The target is a bacterial DUF111 domain-containing protein.

Target sequence: MTTLVWNLEENATRRHLLAVALLQLPEERRAQVLEAAEAAGVSDGHHHDLGEVNAAIDALAASERAKGDMRAVYRILAEAEAAAHGCTVEETHFHEVGNGEALRNVLAICLAVEALDPDEIAATRVQTGSGTVRCAHGELPIPAPATAAIIARGIPTCERKLEGERCTPTSAAVILHFVQRYDA

Starting minibinder sequence: SPKRPMTEADAVKVADIYEILANAAKNPNAVEQVEAILKELQAALTPQTMIDILKALISFVEKSKSIPPEQKKQFLELTRRFLAEAEEAKRQ

Folding the sequences together gives this model.
């Protein structure tokens, strides 16, 4: 029985999620995962909405499992943006998370999880951080509105908040999609 | 002091290297940034762990179609230099 455990008490960023999953693999397999993410054919263009993102995912040279996980993550992101702006999912527009680098980063996590193929994914409570962050919409509270919307769907958070943005909309969506059990 | 096995923090540094490599075309400082991270890892990790990391990085750079040819030469020269140092350190 293989369990992937994400310790998210200090860091719940996308980079941390990827790094912890890759650490469970031998070095050769880590390289293979990252090569696969680069080779999958993610366009460097910008994908403005969920329809364009899903079309880009459909075109990837990746397994149906990885594509399914990506679609679920981006569905969660679109729902969070819709909730944060008071609009429908179909009316949302992606800014940073719709670019090719963002898609490739989400794909890398999905491929790492697929390569590890754990029987269960568990996490600690999630460190959201505190303070403010500057983004395309100006200065926002931490957690950002989209992150808070995802957390509200069932992600337990740490009571003590560290300074800085420690969980983002993308990482919250990955956590919500993959994590099956939260340890206190 | 004795060197150690790879931690989660070290794994973040390795993932950062791969992200820098994947975006190298847009970053004129990419070679310098990768070198700095490799120096940090070299100072902390056992020679065998460095060898394993560097062989994987060399394979990635050789196969990449996104890295411009001139940067690819620089990355290969850099990673092969660190690999030679790690292999020598393991022999001693």
């Amino acid at each position: 029985m293989t369990t992937l455990v994400w310790n998210l008490e200090e860091n719940a960023t996308r980079r941390h999620l990827l790094a912890v999953a890759l650490l469970q693999l031998p070095e050769e397999r880590r390289a293979q995962v990252l090569e696969a993410a680069e080779a999958a054919g993610v366009s460097d263009g910008h994908h403005h909405d969920l329809g364009e993102v899903n079309a880009a995912i459909d075109a990837l040279a990746a397994s149906e499992r990885a594509k399914g996980d990506m679609r679920a993550v981006y569905r969660i992101l679109a729902e969070a943006e819709a909730a944060a702006h008071g609009c429908t999912v179909e009316e949302t527009h992606f800014h940073e998370v719709g670019n090719g680098e963002a898609l490739r980063n989400v794909l890398a996590i999905c491929l790492a999880v697929e390569a590890l193929d754990p029987d269960e994914i568990a996490a600690t409570r999630v460190q959201t951080g505190s303070g403010t962050v500057r983004c395309a919409h100006g200065e926002l509270p931490i957690p950002a509105p989209a992150t808070a919307a995802i957390i509200a769907r069932g992600i337990p958070t740490c009571e003590r908040k560290l300074e800085g943005e420690r969980c983002t909309p993308t990482s919250a969506a990955v956590i919500l999609h993959f994590v099956q059990r939260y340890d206190a | 002091s004795p060197k150690r096995p790879m931690t989660e923090a070290d794994a973040v540094k390795v993932a950062d290297i791969y992200e820098i490599l994947a975006n190298a075309a847009k970053n004129p400082n990419a070679v310098e940034q990768v070198e700095a991270i490799l120096k940090e890892l070299q100072a902390a990790l056992t020679p065998q762990t460095m060898i394993d990391i560097l062989k994987a990085l060399i394979s990635f750079v050789e196969k990449s179609k996104s890295i411009p040819p001139e940067q690819k030469k620089q990355f290969l020269e850099l990673t092969r230099r660190f690999l030679a140092e790690a292999e020598e350190a393991k022999r001693q």

All structures here are computed rather than measured, so every effect on binding is a prediction.

Assume the starting binder, our first parent, takes E to D at position 8 and A to Y at position 11. Is binding predicted to drop?

Result: Yes, it is predicted to drop. In the parent's first helix, E8 rests against target V20, and A11 against target A19 and L23. The mutant cannot be placed with confidence. Tyrosine may be too large for this hydrophobic patch, but the swaps are not tested separately.

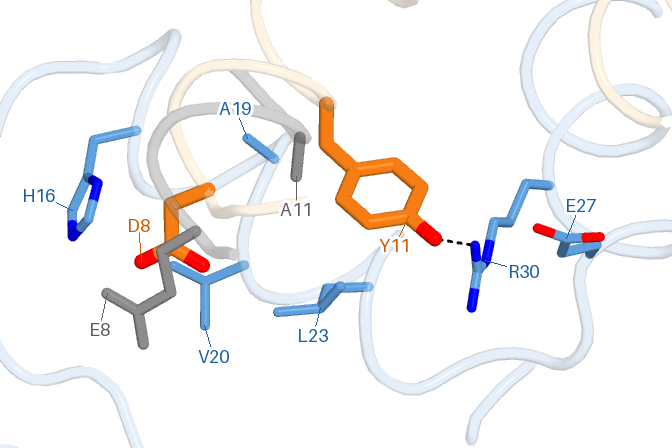
E to D at position 8 and A to Y at position 11 near target A19, V20 and L23, with old side chains gray, new ones orange and target residues blue. Only one of the repeated predictions is pictured each time, with dashes for its possible hydrogen bonds; the discussion ignores those that don't recur across predictions.

What do A to V at position 56 and K to E at position 63 mean for target engagement?

Result: Engagement is predicted to be much weaker. In the parent's third helix, A56 grazes target E27 and A31, while K63 forms a salt bridge with target E35. No reliable pose emerges, though reversing the charge beside E35 plausibly turns attraction into repulsion.

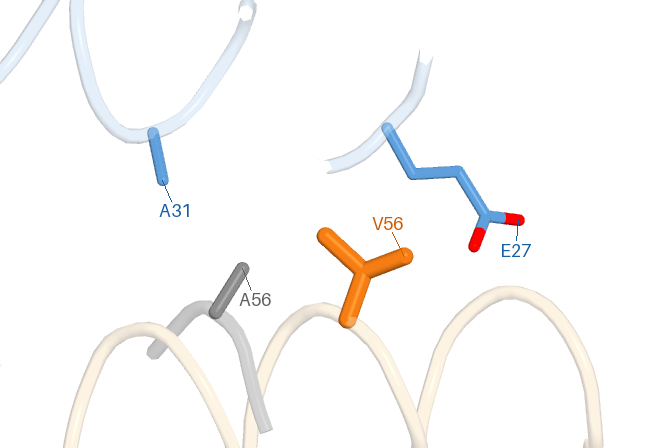
A to V at position 56, with target E27 and A31.

Is there any binding penalty from A to I at position 15?

Result: None; a large bonus is predicted. A15, in the first helix, makes no lasting contact, whereas isoleucine reaches target L18, A19 and L22. Filling this hydrophobic space apparently outweighs two lost hydrogen bonds, from binder N23 to target E101 and binder S59 to target E35. This mutant becomes the parent.

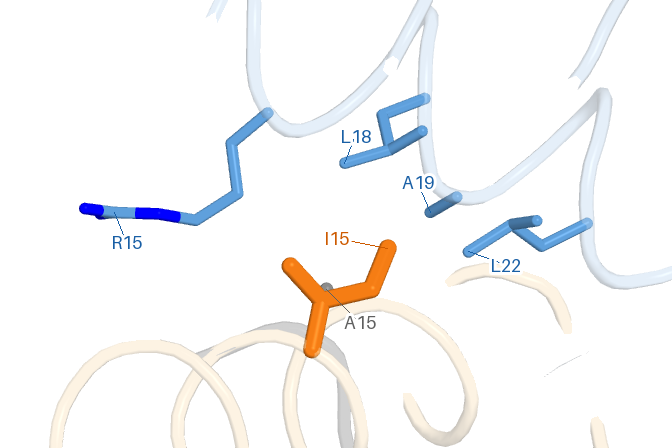
A to I at position 15, with target L18, A19 and L22.

Rank the mutant with V to W at position 12 and E to Q at position 19 against the parent: which binds more strongly?

Result: The parent is predicted to, by far. V12 lies against target R15; tryptophan adds a hydrogen bond to that residue's backbone and touches target L18. However, Q19 gives up the salt bridge to target R14, and binder A11 and I15 both lose target A19. The bulky ring may displace the helix.

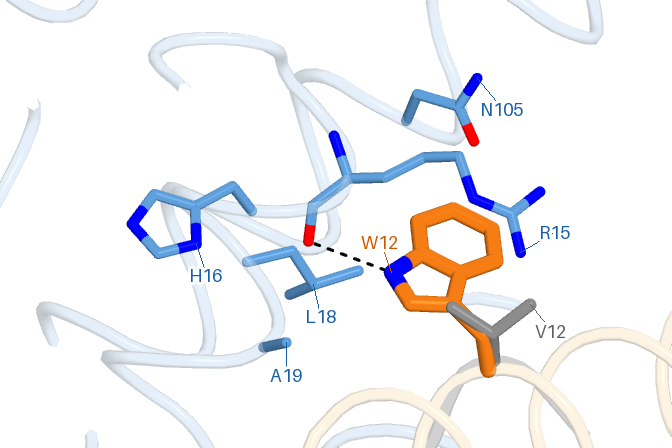
V to W at position 12, with the old binder laid onto the new pose, near target R15, L18 and A19.

Do Y to M at position 18 and S to A at position 59 weaken or strengthen the association?

Result: They are predicted to weaken it greatly. Methionine touches target A31 and L34 just as tyrosine does, and alanine loses only serine's light contact with target E35. These contacts do not explain so large a drop. The parent stays.

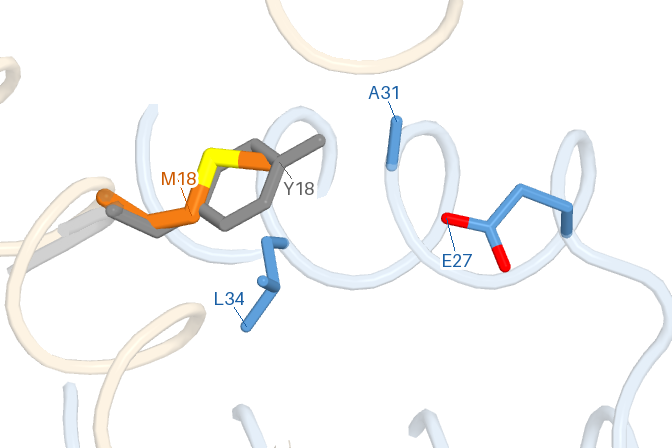
Y to M at position 18, with target A31 and L34.

Suppose the binder takes T to M at position 7 and I to K at position 53. Is binding predicted to fall?

Result: Yes, a fall is predicted. Loop position 7 skims target L23 either way. In the third helix, I53 leans on target E27; lysine forms a salt bridge there but also approaches target R30, whose positive charge may cancel the benefit.

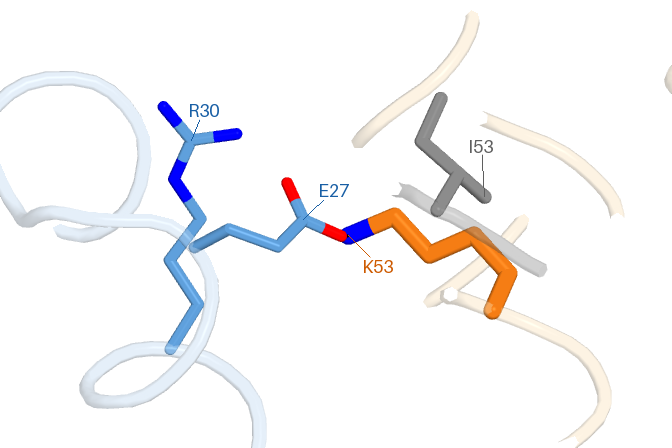
I to K at position 53, with target E27 and R30.

Predict how E to R at position 19 and S to E at position 66 affect engagement.

Result: Engagement is probably weaker. Arginine trades the salt bridge to target R14 for one to target E38, and also contacts target R104 and N105. In the binder's loop, E66 loses serine's slight touch on E38. The new contacts seem not to repay the losses.

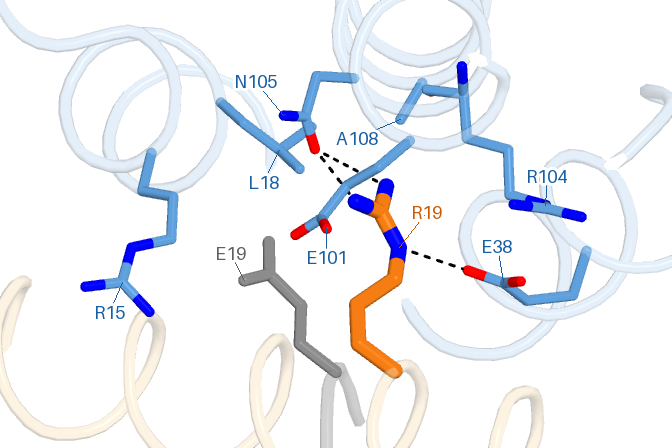
E to R at position 19, with target E38, R104 and N105.

Do T to G at position 7 and V to E at position 12 carry a binding penalty?

Result: No, a bonus is predicted. Position 7 still brushes target L23, and position 12 still lies against target R15, whose positive charge may suit glutamate. Binder E8 gains contact with L23, and binder D16 with R15. Neither swap can be credited alone, and both pass into the new parent.

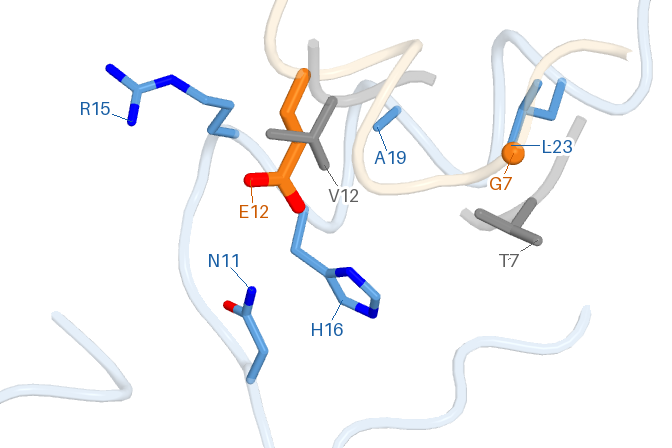
V to E at position 12 and T to G at position 7, with target R15 and L23.

Which binds more strongly, the parent or a mutant with Y to H at position 18 and F to K at position 60?

Result: The parent is predicted to be stronger. Histidine keeps tyrosine's contact with target L34. In the third helix, F60 lies against target E35 and E38, which lysine hardly reaches. A broad ring may serve better here than a complementary charge, though histidine could share the blame.

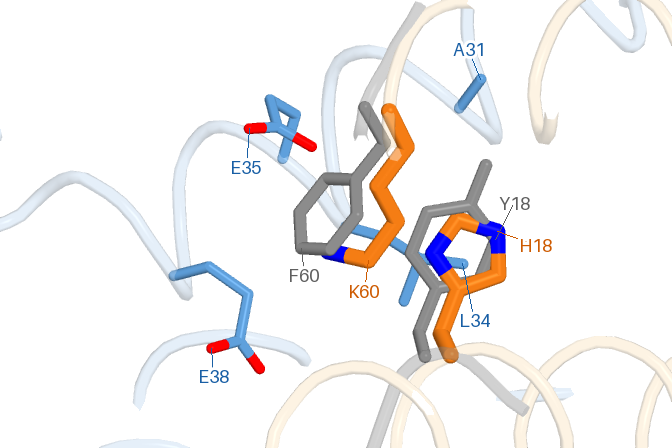
F to K at position 60 and Y to H at position 18, with target L34, E35 and E38.

Is the association weakened or strengthened by E to Q at position 19 and A to V at position 22?

Result: It is weakened in the prediction. Glutamine replaces an unfavorable approach to target E101 with a hydrogen bond, and valine presses on target E38 and R104, where alanine only grazes E38. Yet the salt bridge to target R14 disappears, which may matter more.

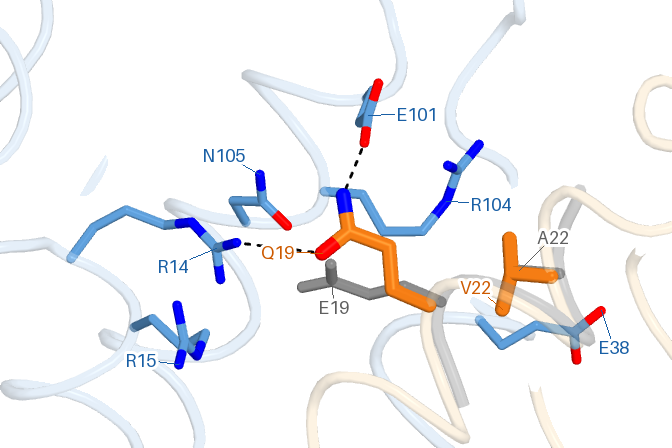
E to Q at position 19 and A to V at position 22, with target R14, E38, E101 and R104.

Assume E to Q at position 8 and A to G at position 56 are introduced. Is binding predicted to drop?

Result: Yes, it is predicted to drop sharply. Q8 keeps target L23 and hydrogen bonds to target H16, but leaves target V20. Position 56 stays in light contact with the target, although glycine may destabilize the binder's third helix.

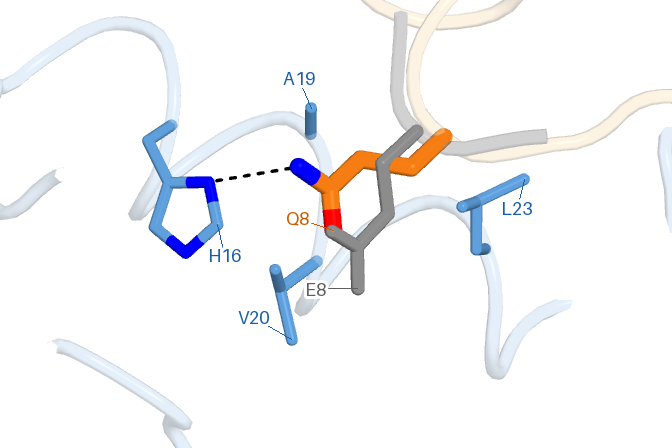
E to Q at position 8, with target H16, V20 and L23.

What is the consequence of K to N at position 26 for engagement?

Result: Weaker engagement is expected. K26, in the first helix, just reaches D44 in a target loop. The shorter, neutral asparagine makes no stable contact, and binder D16 stops resting on target R15. Lysine's reach and charge appear useful, so it stays.

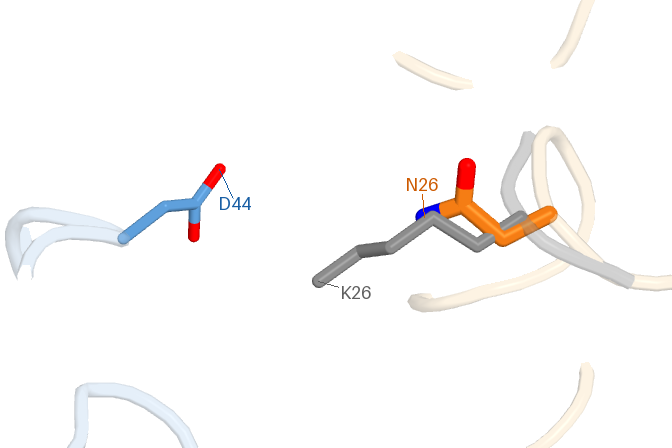
K to N at position 26, with target D44.

Any binding penalty from L to M at position 21 and K to R at position 72?

Result: None; the prediction is a gain. Neither position, in the first and fourth helices respectively, holds a contact with the target before or after. Elsewhere, binder S59 and S64 gain hydrogen bonds to target E35 and E38, suggesting an indirect adjustment of the fit. This mutant is now the parent.

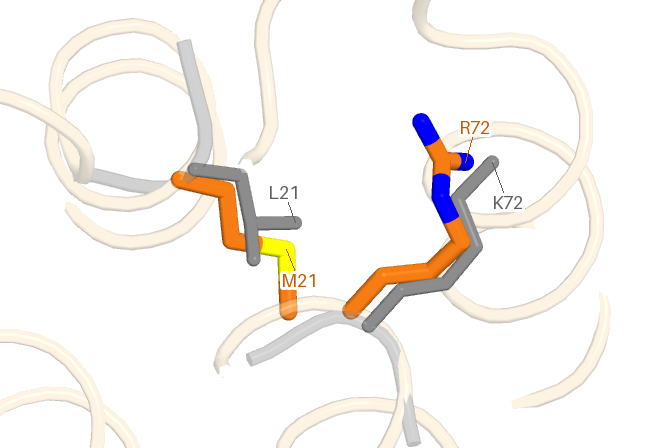
L to M at position 21 and K to R at position 72, with no target residue close enough to draw.

Rank the mutant with E to N at position 19 and K to D at position 26 against the parent: which binds more strongly?

Result: The parent is predicted to bind more strongly. Its E19 and K26 form salt bridges with target R14 and D44, and the mutant loses both. N19 only skims target R14 and N105, while D26, now sharing D44's charge, has no lasting partner.

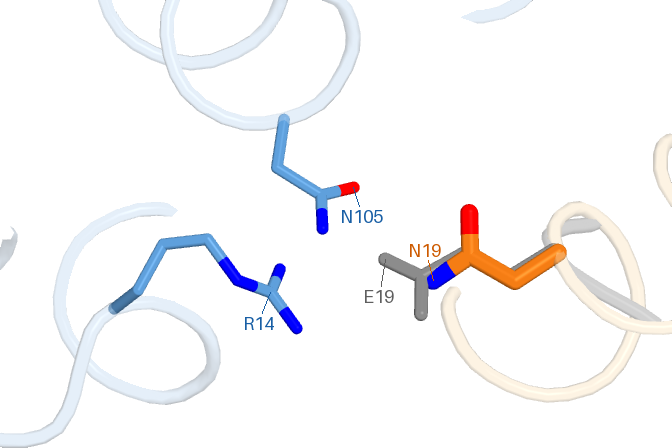
E to N at position 19, with target R14 and N105.

Does I to W at position 15 weaken or strengthen the association?

Result: It is predicted to weaken it greatly. Isoleucine nestles among target R15, L18, A19 and L22; tryptophan keeps only L18 and reaches toward target L34. Since alanine also fares much worse than isoleucine, this site seems to need a medium-sized hydrophobic side chain.

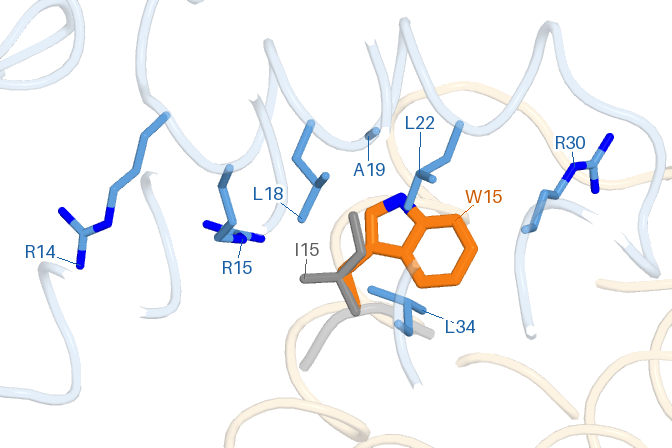
I to W at position 15, with target R15, L18, A19, L22 and L34.

Suppose the binder takes E to I at position 12 and F to L at position 60. Is binding predicted to fall?

Result: Yes, a steep fall is predicted. In this parent, E12 hydrogen bonds to target N11 and H16 and rests on target R15; isoleucine touches only target A19. L60 keeps target E38 but loses E35. Either the lost polar contacts or the smaller side chain at 60 could be responsible.

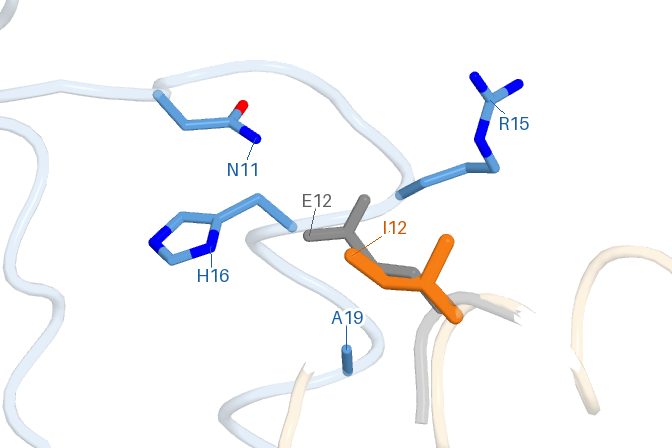
E to I at position 12, with target N11, R15, H16 and A19.

The best design is therefore the last parent, with G7, E12, I15, M21 and R72. It has a confidently modeled interface and is predicted to bind far better than the start.

Final sequence: SPKRPMGEADAEKVIDIYEIMANAAKNPNAVEQVEAILKELQAALTPQTMIDILKALISFVEKSKSIPPEQRKQFLELTRRFLAEAEEAKRQ

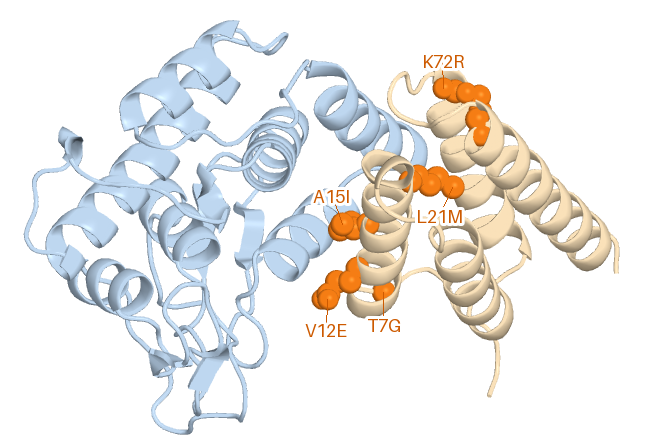
The final complex, with the target pale blue, the binder pale orange and side chains that differ from the start as orange spheres.

What does this target want from a binder?

The predictions most clearly favor isoleucine at binder position 15, against target L18, A19 and L22, with alanine apparently too small and tryptophan too large. Around it, they favor keeping binder E8 and a small A11 on the patch formed by target A19, V20 and L23, and binder Y18 on target L34.

The favored polar pairings put binder E12 by target N11 and H16, D16 by target R15, E19 by target R14, and K26 by target D44. Target E35 and E38 are met by the binder's aromatic F60, positive K63 and serines at 59, 64 and 66.

Most of these preferences are tentative, resting on paired swaps or on modeled contacts alone. The predictions argue against large rings at binder positions 11, 12 and 15, against replacing F60, and against giving up the charges at 19, 26 and 63, even where new contacts appear in exchange.